Target, an acyl carrier protein from an unclassified Streptomyces: MWDEQFDILLRKQLSFLSPDEPITGDMKMRDYGLDSLGVIELLAGLEAAYDVRFRDEALSLEIFETPDVLWNSLQRLR

Starting binder, a nanobody: QWQLVESGGGLVQAGGSLRLSCTASGFTYNFDVMGWYRQTAGNEREWVAAINTAGRTAYADSVKGRFTISRDNAKNTVYLQMNSLKPEDTAVYYCAAYLFRVDPGNRIRYYWGQGTPVTVSS

A model of the two together, with the target as the first chain:
């Protein structure tokens, strides 16, 4: 389960998600409004908040498929 | 062979304006997202703004309403208009460019320029 900061950062980019709707680990983030610009904004936010760097080899569109995949990818960098 | 070249930096009084530009040369494709980061001495680079090929823009909260990003896709060039500059905007500004769906593995590849220094005096 991810922390509150991760949830806040994700919610900023999931523009189709209703304010009352929880983020679930298996939701397809692109179906909820994550686009190319949102990926970059989310990437920058995660690097700043968690003091990590996503290198080319770890950086693919697949890590942005679901919140669970992204969270697990982030934990591997910490 | 490839390079991102920033220009437009300099010394300016608080309240003033500067316009940065960055041209990507030696590439055979347009980038999916172009943008700007900045770095102060002793700190990590922080994201400033980004723009995609459709013209959708995003800004860090610290610059919203003061900075405007734009791009010329035909010239592979991105611009950052910086107005109402503050001393805390003093940094080296780096152009960044992102290419999505890079084989193998559907990777996101990104490139940095050399940076252009901006000093805002109080």

The target site has two hydrophobic stretches: Leu37, Val39 and Ile40 on a helix, and Leu59, Leu61 and Phe64 nearby. Ser36 and the acidic Asp35, Glu41 and Glu62 border them. Numbering is sequential along each chain, and substitutions are always in the binder. All structures and outcomes here are computed, so real binding may differ.

Problem: Binder Asn52 grazes the target, Arg56 forms a salt bridge with target Asp35, and Tyr98 rests on target Ile40. Do N52K, R56E and Y98D together hurt binding?

Solution: Yes, they hurt predicted binding. Lys52 takes over the salt bridge, but Glu56 puts a like charge beside target Asp35, and Asp98 leaves Ile40. Repulsion and lost packing probably outweigh the new pairing.

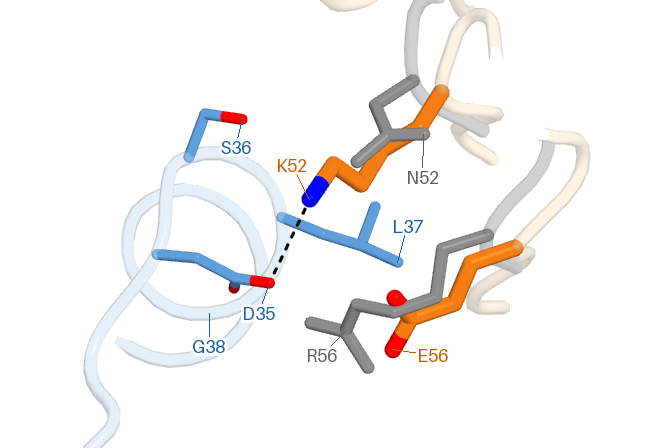
R56E and N52K near target Asp35 and Leu37, with old side chains gray, new ones orange and target residues blue. The close-ups each come from a single predicted structure, whose polar contacts are dashed; the text follows the consensus of the predictions, so the two can differ.

Problem: Binder Tyr98 meets target Ile40, Arg107 skims the target, and Tyr110 lies against target Leu59. Would Y98L, R107W and Y110M make the binder better?

Solution: Probably not; it looks worse. Leu98 keeps its contact, Trp107 remains marginal and Met110 disengages. The binder shifts, and its Val33 and Phe100 lose target Ile40, which may explain the decline.

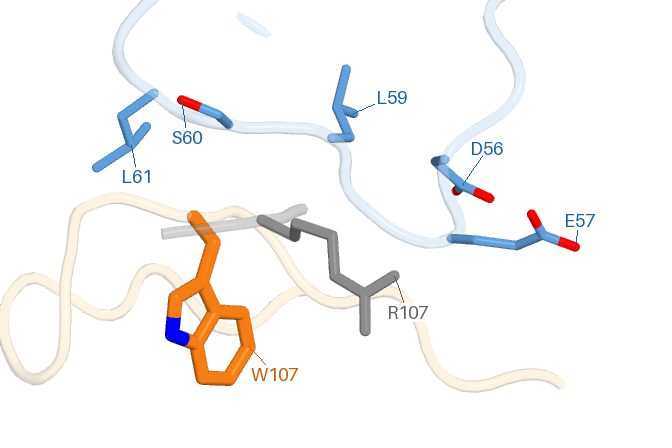
R107W near target Leu59 and Leu61.

Problem: Could Y98F, against target Ile40, and R107K, at the interface's fringe, cost the binder some grip?

Solution: No, the modelled grip stays about as before, and the incumbent remains. Phe98 still covers target Ile40, suggesting that the hydroxyl is dispensable, while Lys107 stays peripheral.

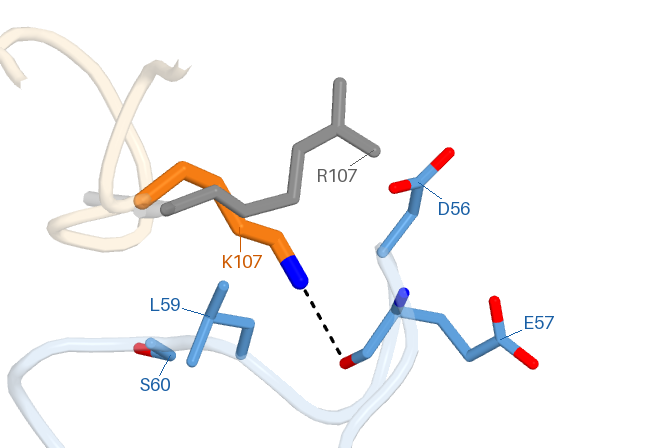
R107K near target Asp56, Glu57, Leu59 and Ser60.

Problem: Binder Asn52 brushes target Asp35, Ser36 and Leu37, while Thr53 and Val102 lack stable contacts. What's the binding outcome of N52S, T53D and V102Y?

Solution: A predicted improvement, making this candidate the incumbent. Tyr102 reaches target Arg30 and Leu61, while Ser52 and Asp53 make little or no contact. Binder Asn106 and Tyr110 gain hydrogen bonds to target Ser60 and Asp56, respectively. The larger ring plausibly extends the interface, though its contribution is not isolated.

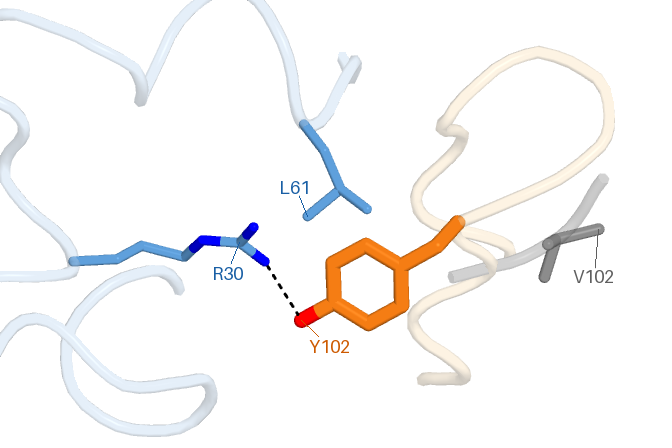
V102Y near target Arg30 and Leu61, with the old binder overlaid on the new pose.

Problem: Binder Tyr98 touches target Ile40, Asn106 hydrogen-bonds with target Ser60 and Leu61, and Tyr110 meets target Asp56 and Leu59. Do Y98D, N106Y and Y110F hurt binding?

Solution: Yes, predicted binding suffers greatly. No reliable binding arrangement emerges, so contacts cannot explain why. Placing a charge beside hydrophobic target Ile40 is one suspect.

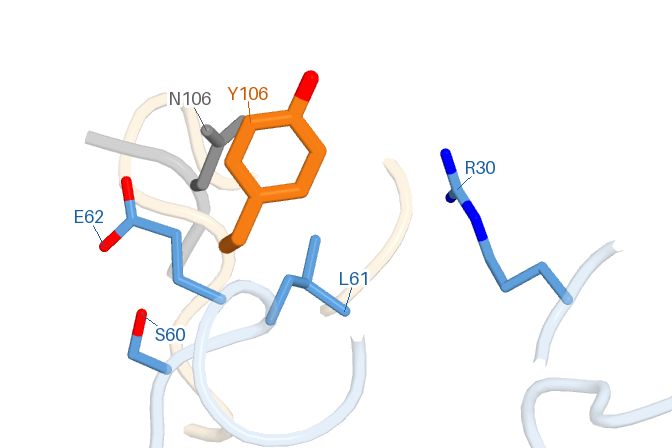
N106Y near target Ser60, Leu61 and Glu62, with the candidate overlaid on the earlier pose.

Problem: Binder Val33 nestles among target Ser36, Leu37 and Ile40, and Asn106 lies along target Ser60 to Glu62. Would V33E and N106T make the binder better?

Solution: Probably not; it looks far worse. Glu33 keeps those neighbours and hydrogen-bonds to target Ser36, which may poorly repay burying a charge. Thr106 retains only the backbone bond to target Leu61.

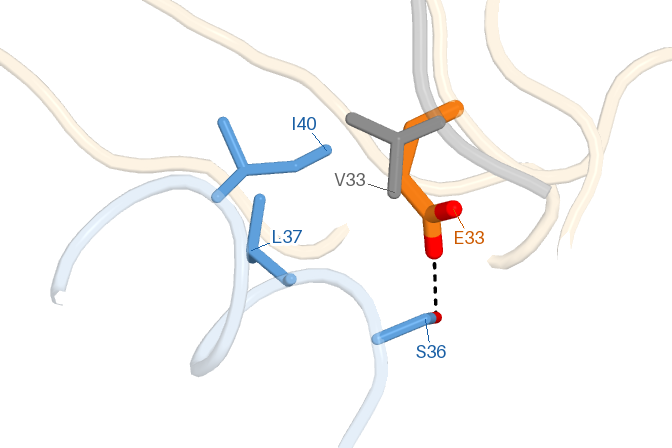
V33E near target Ser36, Leu37 and Ile40.

Problem: Binder Ser52 grazes target Leu37, Tyr102 meets target Arg30 and Leu61, and Ile108 fits against target Leu59, Leu61 and Phe64. Could S52G, Y102A and I108E cost some grip?

Solution: Yes, the modelled grip loosens sharply. Ala102 and Glu108 hold no stable contacts, and binder Asn106 loses its backbone bonds. Alanine is probably too short, and glutamate too polar, for this hydrophobic patch.

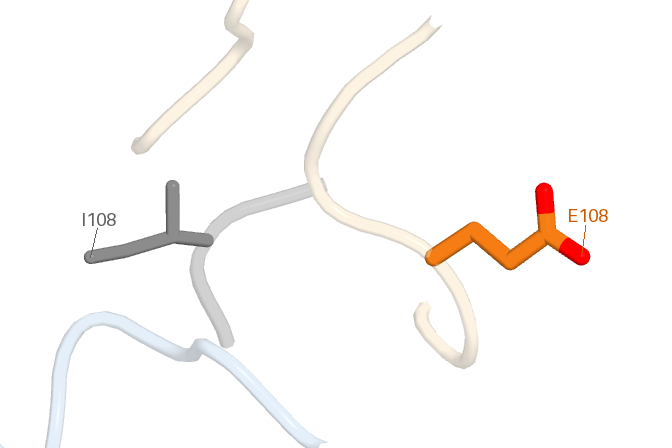
I108E, with the old binder overlaid on the new pose and no target residue near enough to draw.

Problem: Binder Arg56 pairs with target Asp35 and leans on Leu37, while Ile108 covers the patch around target Phe64. What's the binding outcome of R56I and I108T?

Solution: A large predicted reduction, with no trustworthy placement of the binder. Removing the positive charge or shrinking the hydrophobic side chain could each be responsible.

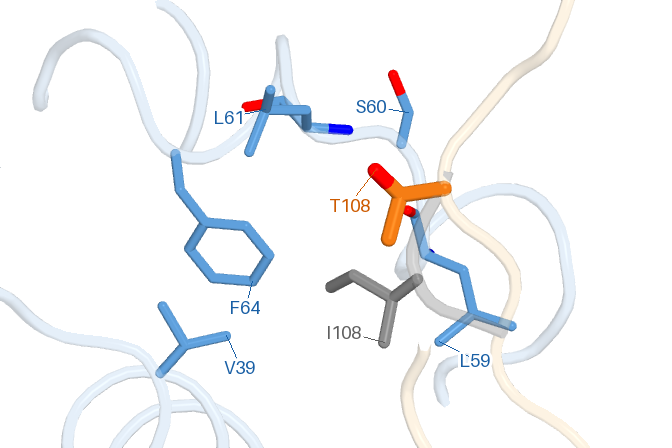
I108T near target Leu59, Leu61 and Phe64.

Problem: Binder Val33 contacts target Ser36, Leu37 and Ile40, and Asn106 bonds with target Ser60 and Leu61. Do V33T and N106V hurt binding?

Solution: Yes, they are expected to hurt it. Thr33 trades its packing for a hydrogen bond to target Ser36, and Val106 loses both bonds. Either loss may matter; similar size does not guarantee similar contacts.

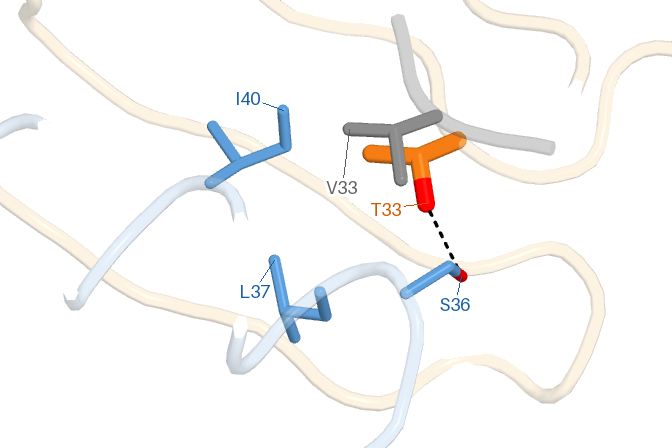
V33T near target Ser36, Leu37 and Ile40.

Problem: Binder Thr57 skims target Leu37, and Ala58 sits against target Leu37 and Glu41. Would T57Y and A58H make the binder better?

Solution: Probably not; it looks much worse. Tyr57 stays marginal and His58 adds a hydrogen bond to target Glu41, but binder Glu44 loses its packing against target Arg53. Crowding is possible, though the contacts leave the cause unclear.

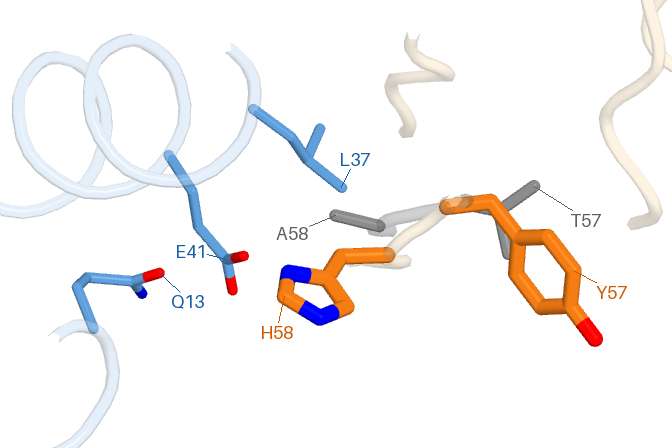
A58H and T57Y near target Leu37 and Glu41.

Problem: Binder Pro104 has no lasting contact, and Arg107 hydrogen-bonds to the backbone of target Asp56. Could P104S and R107K cost some grip?

Solution: No, the predicted grip tightens, and this candidate becomes the incumbent. Ser104 makes no stable contact and hydrogen bonds to target Asp56 disappear, so contacts do not explain the gain. Replacing proline may relax the loop.

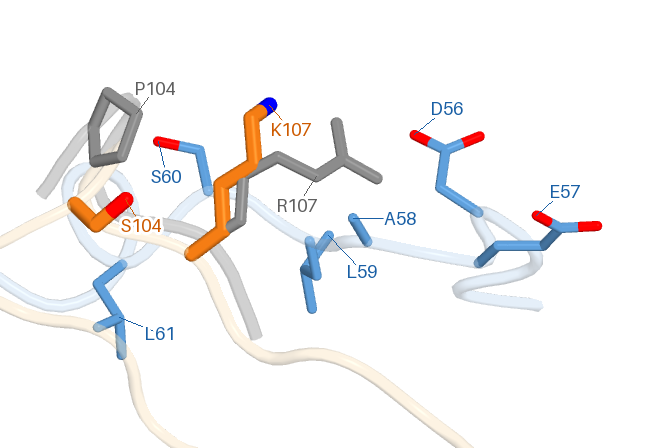
R107K and P104S, with target Asp56 through Leu61.

Problem: Binder Ser52 brushes target Leu37, Ala58 meets target Leu37 and Glu41, and Tyr110 touches target Leu59. What's the binding outcome of S52N, A58L and Y110L?

Solution: A steep predicted reduction. All three new side chains contact those same partners, but binder Trp47 loses target Glu41 and Ala44. Together with the His58 candidate, this suggests that position 58 has little room.

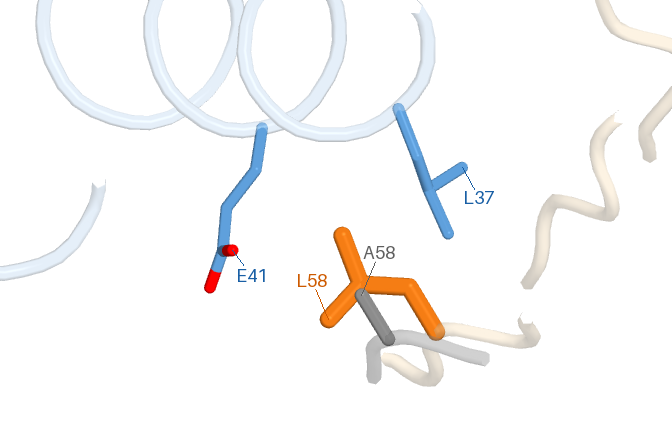
A58L near target Leu37 and Glu41.

Problem: Binder Phe100 spans target Ser36, Val39, Ile40 and Leu61, and Tyr102 covers target Arg30 and Leu61. Do F100Y and Y102E hurt binding?

Solution: Yes, computed binding is much weaker. Tyr100 hydrogen-bonds to the backbone of target Ser36 but loses Val39 and Ile40, while Glu102 disengages. Reduced hydrophobic coverage is the likely cost.

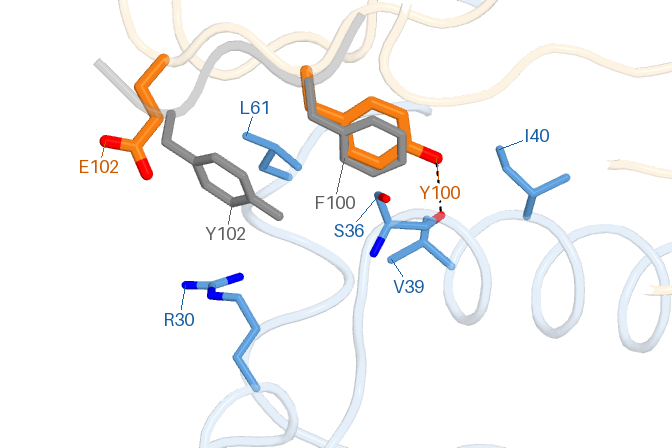
F100Y and Y102E near target Arg30, Ser36, Val39, Ile40 and Leu61.

Problem: Binder Phe100 bridges both hydrophobic stretches, Asn106 shares a backbone bond with target Leu61, and Lys107 is peripheral. Would F100N, N106Y and K107E make the binder better?

Solution: Probably not; it looks far worse. Tyr106 preserves the backbone bond and Glu107 stays peripheral, but Asn100 offers only a hydrogen bond to target Ser36. Losing the bridging ring probably matters.

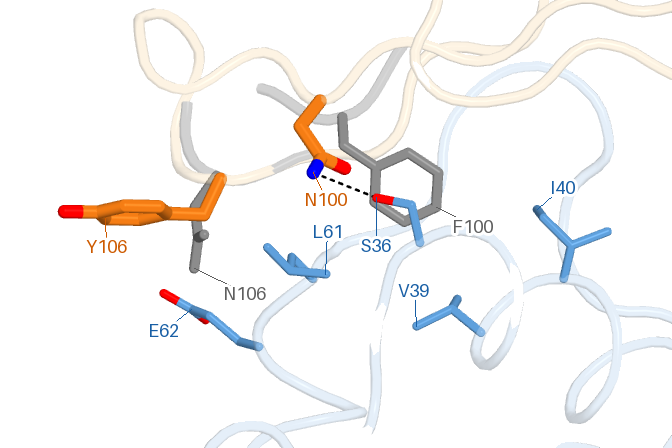
N106Y and F100N near target Ser36, Ile40 and Leu61.

Problem: Binder Ala54 has no stable contact, and Tyr110 rests on target Leu59. Could A54G and Y110A cost some grip?

Solution: No, the modelled grip tightens, and both substitutions join the incumbent. Neither new residue holds a contact, though binder Asn106 regains packing against target Leu61. Smaller residues may let the loops settle, but the contacts offer little explanation.

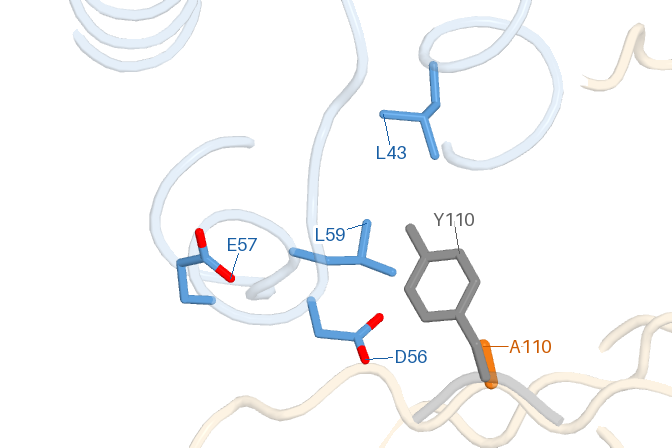
Y110A near target Asp56 and Leu59.

Problem: Binder Thr57 grazes target Leu37, and Tyr98 lies on target Ile40. What's the binding outcome of T57A and Y98F?

Solution: No meaningful predicted shift, so the incumbent stays. Both contacts persist, again suggesting that position 98 needs no hydroxyl.

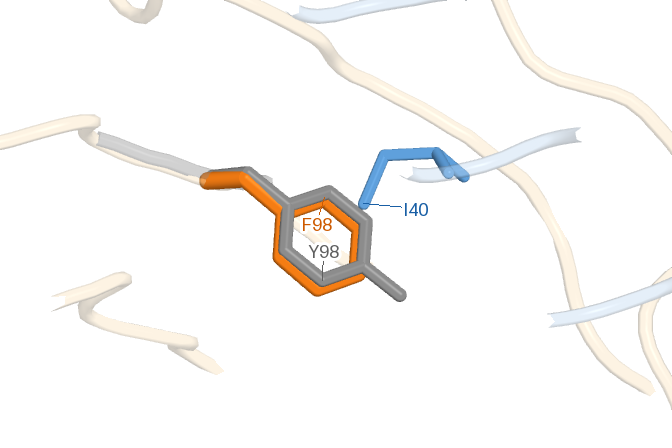
Y98F beside target Ile40.

The best design, predicted to be far better than the start, carries N52S, T53D, A54G, V102Y, P104S, R107K and Y110A: QWQLVESGGGLVQAGGSLRLSCTASGFTYNFDVMGWYRQTAGNEREWVAAISDGGRTAYADSVKGRFTISRDNAKNTVYLQMNSLKPEDTAVYYCAAYLFRYDSGNKIRAYWGQGTPVTVSS

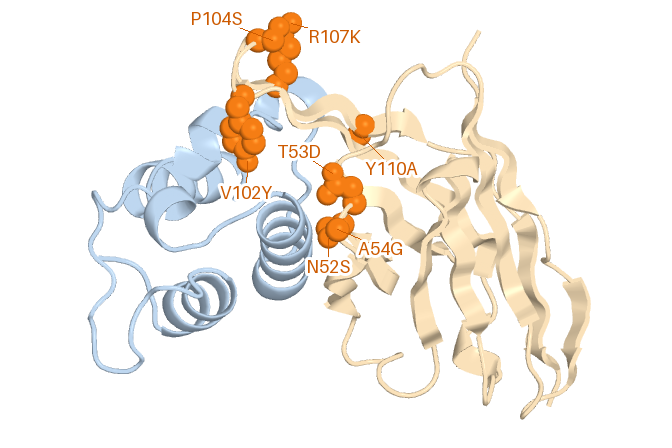
The final complex, with the target pale blue, the binder pale orange and changed side chains as orange spheres.

The predictions favor hydrophobic coverage of both target stretches: compact binder Val33 and an aromatic ring at 98 against target Ile40, Phe100 bridging the stretches, Ile108 against target Leu59, Leu61 and Phe64, and Tyr102 reaching target Arg30 and Leu61. Around this core, they favor salt bridges from binder Arg56 to target Asp35 and binder Glu44 to target Arg53, the backbone bond from binder Asn106 to target Leu61, and binder Trp47 against target Glu41 and Ala44. Binder position 110 needs no large side chain.

Because substitutions come in groups, individual effects remain inferences. Still, the predictions argue against bulk at binder position 58, negative charge beside target Asp35, and polar replacements at binder positions 33, 98, 100 and 108, even where they add a hydrogen bond.